An exposed protein strand poses a mixed chemical problem: its backbone offers hydrogen bonds, while its side chains can alternate between greasy and charged. Here a nanobody faced such a strand, bearing lysine, valine, phenylalanine and aspartate, on a carboxypeptidase regulatory-like domain-containing protein from Eubacteriales. All structures and binding outcomes below came from computational prediction, and none was measured experimentally.

Target sequence: MAYAVIKGLVRDTSRAPVREAVVILERLVPVYNEDLQEEDFSGVYLGHTLTNRYGEFCFPVSDRTSTYRIKVFDNGHGEGRLQ

Starting nanobody: QVQLVESGGGLVQAGDSLRLSCAASGRTFSIDMMAWFRQAPGKEREFVAAIIVIVGRPYYADSVRGRFTISKDNAKNTVNLRMNSLKSEDTAIYYCAADVDSRYAHRRYARDYDYWGQGTQVTVSS

In silico complex, binder last:
Amino acid sequence: MAYAVIKGLVRDTSRAPVREAVVILERLVPVYNEDLQEEDFSGVYLGHTLTNRYGEFCFPVSDRTSTYRIKVFDNGHGEGRLQ
Amino acid sequence: QVQLVESGGGLVQAGDSLRLSCAASGRTFSIDMMAWFRQAPGKEREFVAAIIVIVGRPYYADSVRGRFTISKDNAKNTVNLRMNSLKSEDTAIYYCAADVDSRYAHRRYARDYDYWGQGTQVTVSS
């Protein structure tokens, strides 16, 4: 089965790696927002991982046509950034 | 919008236990993280504990680790803070906070939380 890899690097504002941050992968699914009467997006949880000592993470995904969202939660050491 | 209501505060003796609850309502499906902060008189609000809602992963300030437990009741959209072995320095107003649809969140930083409750007083007498 062919698949792709979503990967990235989390660094704080001093460009140091953010270790052991929780990284959540979601698939964005269009939904109709009745309150606003327009199309919106909902995130479907697919999984999570922790950044390693270099701030790196990766997710294998089999659906290369979907839109994905990454959410990052760290221990509060500076601001994290996605690479 | 999200609304948060804390309950469970009160006056207790040092060494006692207390359970705080935070009930969330509104667009609760969009909540990524919930946290407890506290503020003693004359001090800045400080981080106490947080939980990443979808995975249930808890985080604690060093000052409360091993004594406090944060947990989520998925059926009630409620987050609880079980506080054991209370000390006089735990006296504060405790605030519940929620972070919604953030791409990046620092669980310790109050500025990363979009919604806040009114607070519940916890007083620990010696």
């Amino acid at each position: 089965m062919a698949y792709a890899v979503i990967k990235g690097l989390v660094r704080d504002t001093s460009r140091a790696p953010v270790r052991e941050a929780v990284v959540i992968l979601e698939r964005l699914v269009p939904v109709y927002n009745e309150d606003l009467q327009e199309e919106d997006f909902s995130g479907v949880y697919l999984g999570h991982t922790l950044t390693n000592r270099y701030g790196e993470f990766c997710f294998p995904v089999s659906d290369r046509t979907s839109t994905y969202r990454i959410k990052v939660f760290d221990n509060g050491h500076g601001e994290g950034r996605l690479q | 919008q999200v609304q948060l209501v804390e309950s469970g505060g009160g006056l207790v003796q040092a060494g006692d236990s207390l359970r705080l609850s935070c009930a969330a309502s509104g667009r609760t499906f969009s909540i990524d993280m919930m946290a407890w902060f506290r503020q003693a008189p004359g001090k800045e609000r400080e981080f106490v504990a947080a939980i990443i809602v979808i995975v249930g992963r808890p985080y604690y300030a060093d000052s409360v680790r091993g004594r406090f437990t944060i947990s989520k009741d998925n059926a009630k959209n409620t987050v609880n803070l079980r506080m054991n072995s209370l000390k006089s320095e735990d006296t504060a107003i405790y605030y519940c906070a929620a972070d919604v649809d953030s791409r990046y969140a620092h669980r310790r930083y109050a500025r990363d939380y979009d919604y806040w409750g009114q607070g519940t007083q916890v007083t620990v007498s010696s």

Residues are numbered sequentially along each chain, without an antibody numbering scheme. Every swap was made in the nanobody, and each mutant was compared with the working design, the best found up to that point.

## Mutant 1: position 101

Swapping Asp101 to Gln in CDR3 left predicted binding essentially unchanged. The aspartate had only grazed target Arg69 and Lys71, and glutamine found no lasting partner, so the charge apparently contributed little. The starting sequence remained the working design.

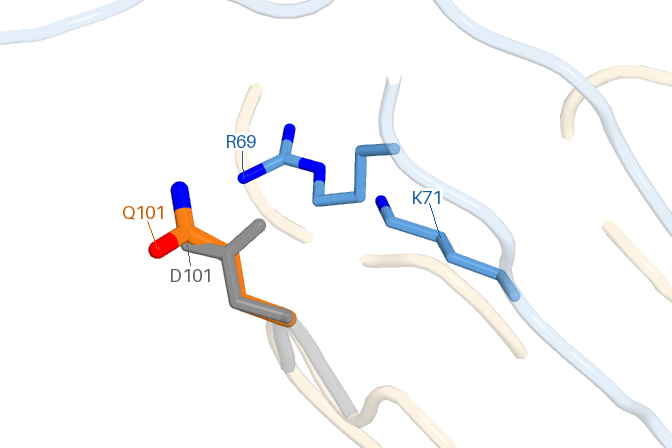
Asp101 to Gln near target Arg69 and Lys71, with the old side chain gray, the new one orange and target residues blue. Only one of the repeated predictions is pictured each time, with dashes for its possible hydrogen bonds; the discussion ignores those that don't recur across predictions.

## Mutant 2: positions 52, 101 and 111

With Ile52 to Thr, Asp101 to Asn and Arg111 to Leu, predicted binding was far weaker. In CDR2, Ile52 had covered target Val22 and Phe73, while Arg111 in CDR3 had paired with target Glu79. Either loss might have mattered, but the mutant could not be placed reliably on the target. It was dropped.

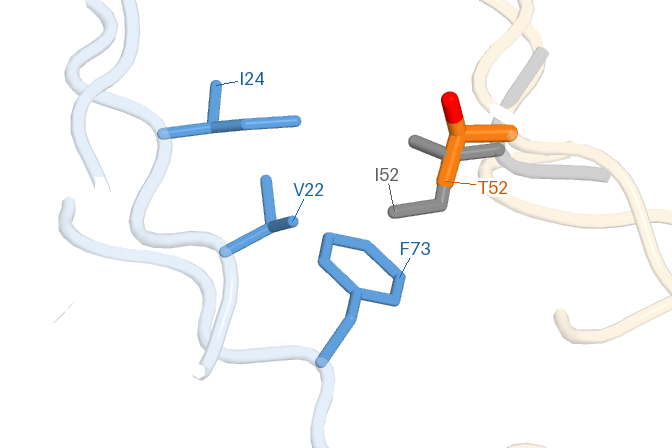
Ile52 to Thr, overlaid on the earlier design's pose, beside target Val22, Ile24 and Phe73.

## Mutant 3: position 55

Val55 to Ile in CDR2 was predicted to boost binding. Both side chains rested against target Tyr45 and His48, and the extra carbon probably filled that space better. Farther away, the binder's Tyr104 gained contact with target Val10. This became the working design.

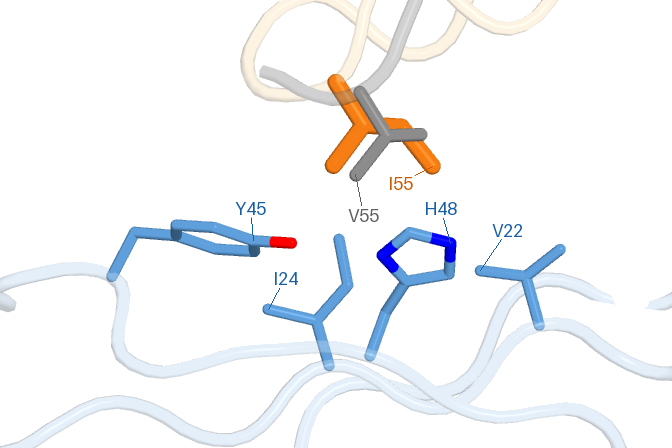
Val55 to Ile among target Val22, Ile24, Tyr45 and His48.

## Mutant 4: position 104

Tyr104 to Leu in CDR3 gave a poorer predicted binder. Tyrosine had lain across target Val10, Val72 and Asp74, hydrogen-bonding to the aspartate. Leucine merely brushed Val72, and the nanobody shifted, suggesting that hydrophobicity alone could not replace the ring and its hydroxyl. Tyrosine stayed.

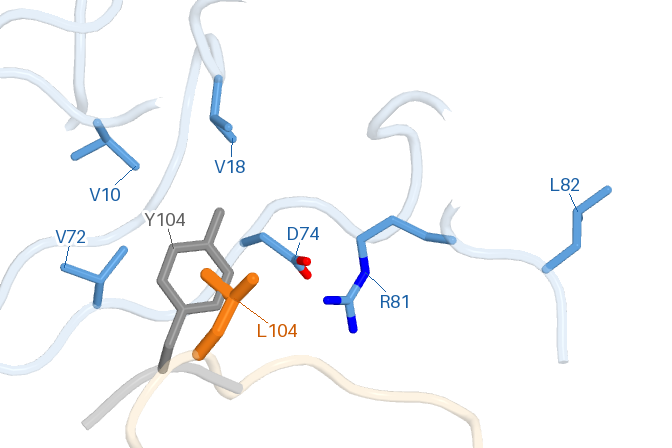
Tyr104 to Leu, with target residues including Val10, Val18, Val72 and Asp74.

## Mutant 5: positions 55 and 106

Ile55 to Tyr and His106 to Ile were together strongly disfavored by the calculation. No dependable model of the complex emerged. Tyrosine may have crowded target Tyr45 and His48, or CDR3 may have missed the histidine's hydrogen bond to target Asp74. Neither swap was kept.

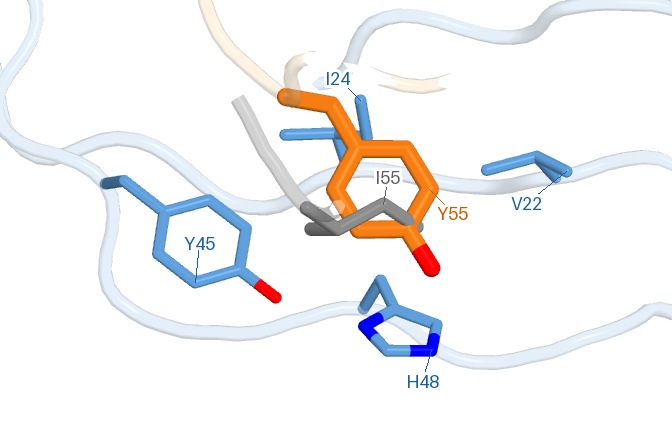
Ile55 to Tyr near target Val22, Ile24, Tyr45 and His48.

## Mutant 6: positions 103 and 107

Two CDR3 swaps, Arg103 to Pro and Arg107 to Ile, made predicted binding stronger. Proline preserved the backbone hydrogen bond to target Val72 and may have stiffened the loop. Arg107 had bonded to the target backbone at Asp74 and Asn75; isoleucine held the Asp74 link and added nonpolar contact with target Phe73. The binder's Tyr59 and Arg108 also engaged target Asn75. Both swaps entered the working design, their separate contributions unknown.

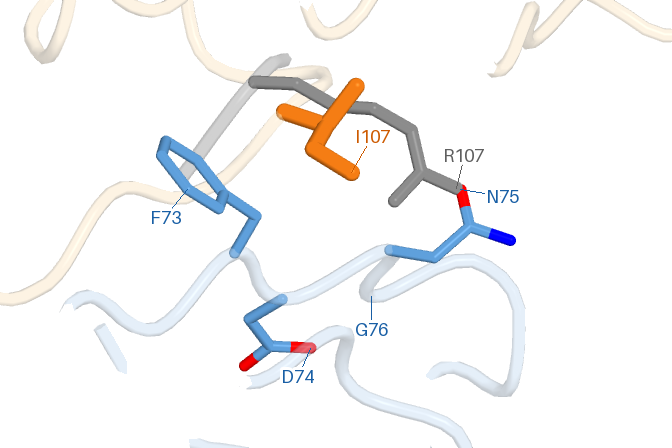
Arg107 to Ile alongside target Phe73, Asp74, Asn75 and Gly76.

## Mutant 7: positions 99, 101 and 105

The mutant carrying Asp99 to Ala, Asp101 to Asn and Ala105 to Val, all in CDR3, was predicted to bind more tightly. Valine kept the backbone bonds to target Val72 and Asp74 and added contact with target Phe73, which Asp99 had only skimmed. Asn101 gave up a salt bridge that Asp101 had by then formed with target Lys71, while the binder's Arg27 gained one with target Asp35. Better coverage of Phe73 was a plausible but untested cause. All three were carried forward.

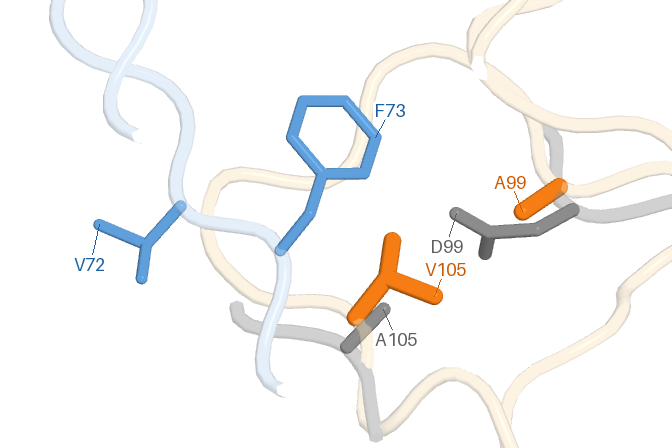
Ala105 to Val and Asp99 to Ala, with target Val72 and Phe73.

## Mutant 8: positions 27 and 59

Arg27 to Trp in CDR1 with Tyr59 to Leu in CDR2 was predicted to diminish binding. Leucine still met target Asn75, but tryptophan replaced neither the arginine's hydrogen bond to target Asn33 nor its salt bridge with target Asp35. Those polar losses may explain the decline, and the pair was discarded.

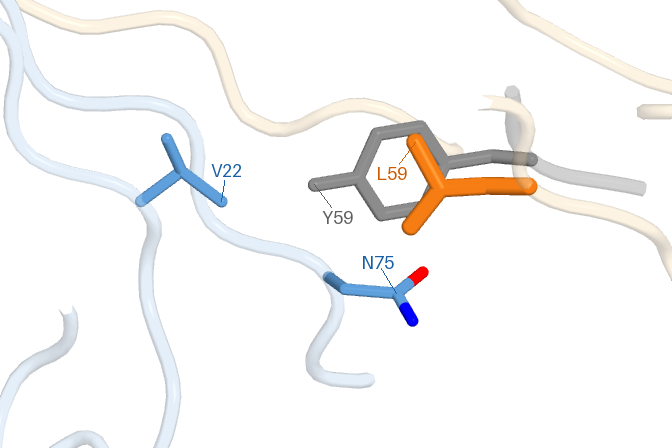
Tyr59 to Leu near target Val22 and Asn75.

## Mutant 9: positions 32, 59 and 105

Combining Asp32 to Gly, Tyr59 to Phe and Val105 to Gly produced a much poorer predicted binder. Phenylalanine maintained contact with target Asn75. The glycines, however, withdrew side chains from target Phe73, and CDR1 lost the salt bridge from Asp32 to target Lys71. The surviving backbone bonds at 105 were apparently not enough, and the working design stood.

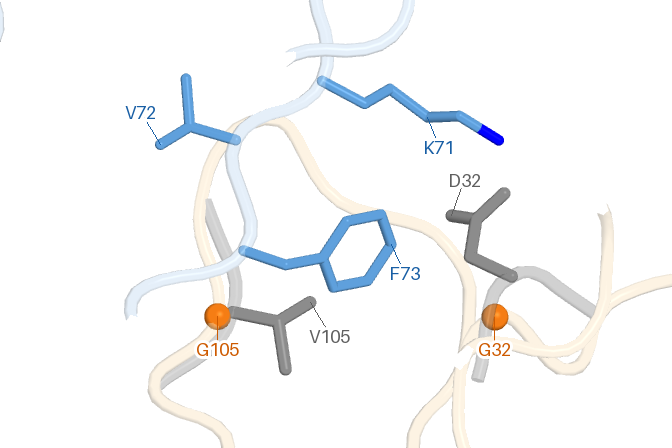
Val105 to Gly and Asp32 to Gly, facing target Lys71, Val72 and Phe73.

## Mutant 10: positions 54 and 59

Predicted binding was much weaker after Ile54 to Tyr and Tyr59 to Gly in CDR2. The new tyrosine reached beyond target Tyr45 to Ile24, hydrogen-bonding to target Glu26 and the Gly43 backbone. But Gly59 all but released target Asn75, the nanobody moved, and its Ile107 left target Phe73. Local gains seemingly came with a worse overall fit, so both swaps were dropped.

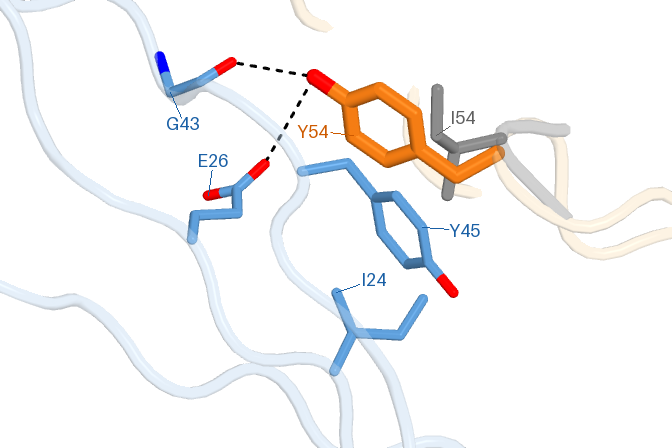
Ile54 to Tyr among target Ile24, Glu26, Gly43 and Tyr45.

## Mutant 11: positions 32, 102 and 104

The calculation strongly disfavored Asp32 to Phe, Ser102 to His and Tyr104 to Trp together. His102 gained a backbone hydrogen bond to target Lys71, and tryptophan extended to target Val18. Yet Phe32 could not form the Lys71 salt bridge, and Trp104 lacked the bond to target Asp74. Added bulk seemed a poor trade for polar pairing, and none was retained.

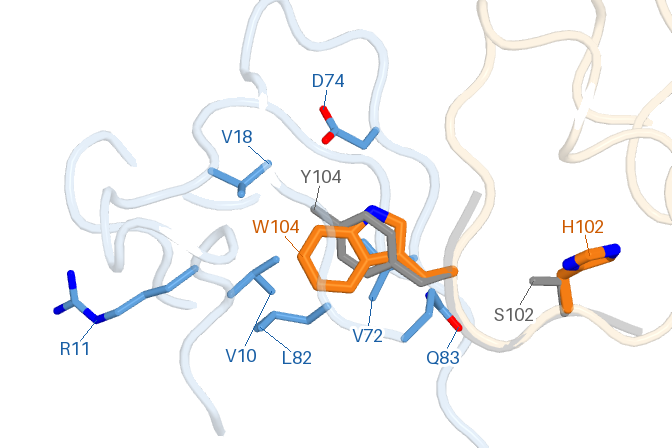
Tyr104 to Trp and Ser102 to His, with target residues including Val10, Val18, Val72 and Asp74.

## Mutant 12: positions 32 and 104

With Asp32 to Glu and Tyr104 to Asn, the nanobody was predicted to bind far more weakly. Glutamate preserved the salt bridge to target Lys71, whereas asparagine lost target Val10 and Asp74 and scarcely reached Val72. This pointed toward the missing tyrosine, although the binder's Arg27 also parted from target Asp35. The mutant was set aside.

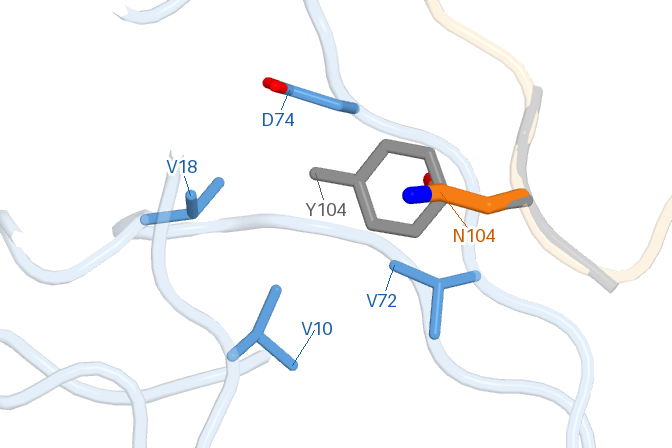
Tyr104 to Asn near target Val10, Val18, Val72 and Asp74.

## Mutant 13: positions 59, 102 and 108

Tyr59 to His, Ser102 to Leu and Arg108 to Tyr sharply diminished predicted binding. His59 and Tyr108 both still touched target Asn75, with the hydrogen bond from 108 now going to its backbone, and position 102 stayed marginal. The binder's Tyr104 lost target Val10, but the contacts did not explain so large a decline. Nothing was carried forward.

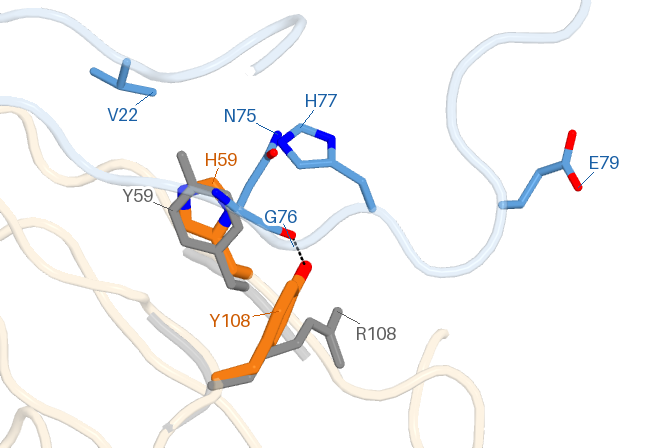
Arg108 to Tyr and Tyr59 to His, with target residues including Val22, Asn75 and His77.

## Mutant 14: positions 32, 105 and 107

Asp32 to Ser, Val105 to Phe and Ile107 to Val yielded a poorer predicted binder. Positions 105 and 107 kept their partners, including target Phe73. Serine reduced the salt bridge with target Lys71 to a hydrogen bond, and the binder's Arg27 lost target Asp35. Weaker charge pairing or altered fit could have been responsible. The working design was retained.

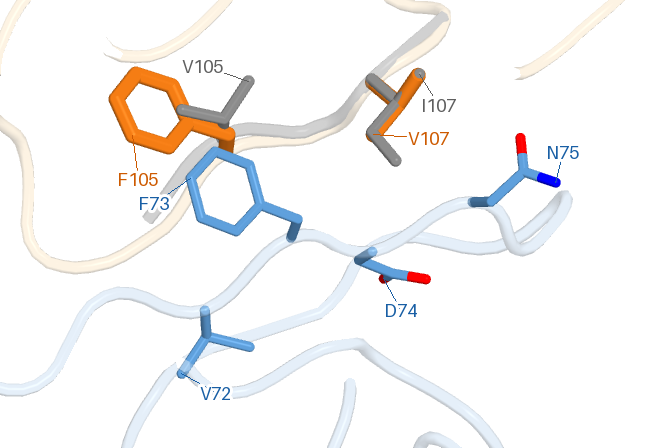
Ile107 to Val and Val105 to Phe along target Val72, Phe73, Asp74 and Asn75.

## Mutant 15: positions 103 and 109

Pro103 to Glu with Tyr109 to Leu in CDR3 made little difference to predicted binding. The backbone bond from 103 to target Val72 persisted, and neither residue at 109 engaged the target consistently. The binder's Arg27 again lost its salt bridge, suggesting that it was dispensable. The swaps were not adopted.

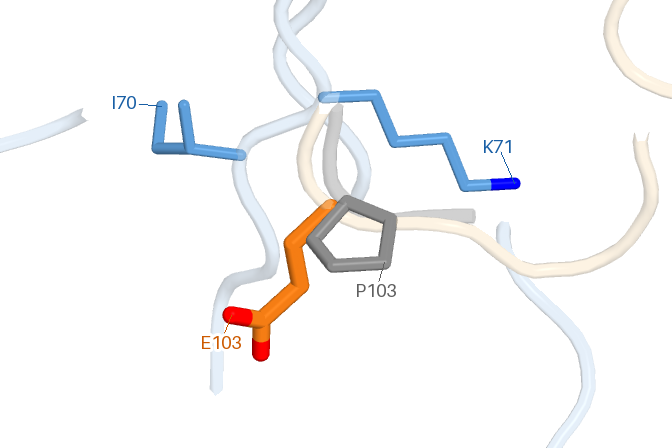
Pro103 to Glu beside target Ile70 and Lys71.

## Mutant 16: positions 104 and 105

For Tyr104 to Gln with Val105 to Arg, predicted binding was weaker. Glutamine touched target Val72 and bonded to the backbone of target Arg11, but gave up Val10 and Asp74. Arginine kept the backbone bonds while losing target Phe73. Both polar side chains probably covered this nonpolar surface less well, and neither was kept.

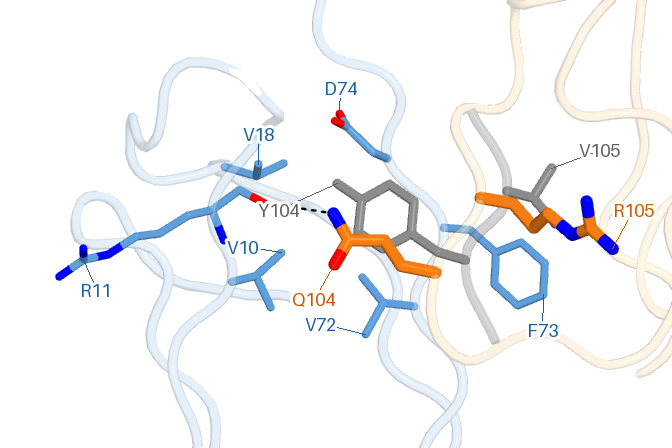
Tyr104 to Gln and Val105 to Arg, with target residues including Val10, Arg11, Val72, Phe73 and Asp74.

## What the target wants

The best design was mutant 7, a far better predicted binder than the start, with a confidently modelled interface. It carried Val55 to Ile, Asp99 to Ala, Asp101 to Asn, Arg103 to Pro, Ala105 to Val and Arg107 to Ile.

Final nanobody: QVQLVESGGGLVQAGDSLRLSCAASGRTFSIDMMAWFRQAPGKEREFVAAIIVIIGRPYYADSVRGRFTISKDNAKNTVNLRMNSLKSEDTAIYYCAAAVNSPYVHIRYARDYDYWGQGTQVTVSS

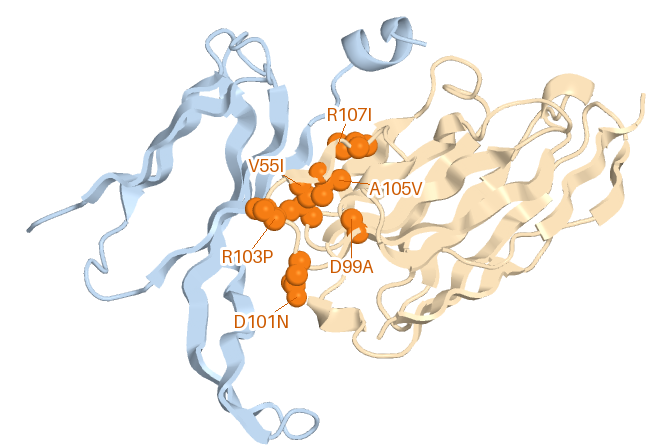
The final complex, with the target pale blue, the nanobody pale orange and side chains differing from the start as orange spheres.

The predictions favored a CDR3 whose backbone, at 103, 105 and 107, hydrogen-bonded to target Val72 and Asp74. Around target Phe73 they favored nonpolar side chains, with the binder's Val105 and Ile107 joining Met33 and Ile52. Isoleucine at 55 suited target Tyr45 and His48, and tyrosine at 104 served both the target's valines and its Asp74.

On evidence from combined swaps, the calculation also preferred an acid at binder position 32 for target Lys71, and Tyr59 and Arg108 beside target Asn75. Positions 101, 103 and 109 appeared more tolerant. The changes to avoid, by these predictions, were replacing Tyr104, stripping side chains from around target Phe73, and adding bulk at the expense of polar pairing or the overall fit.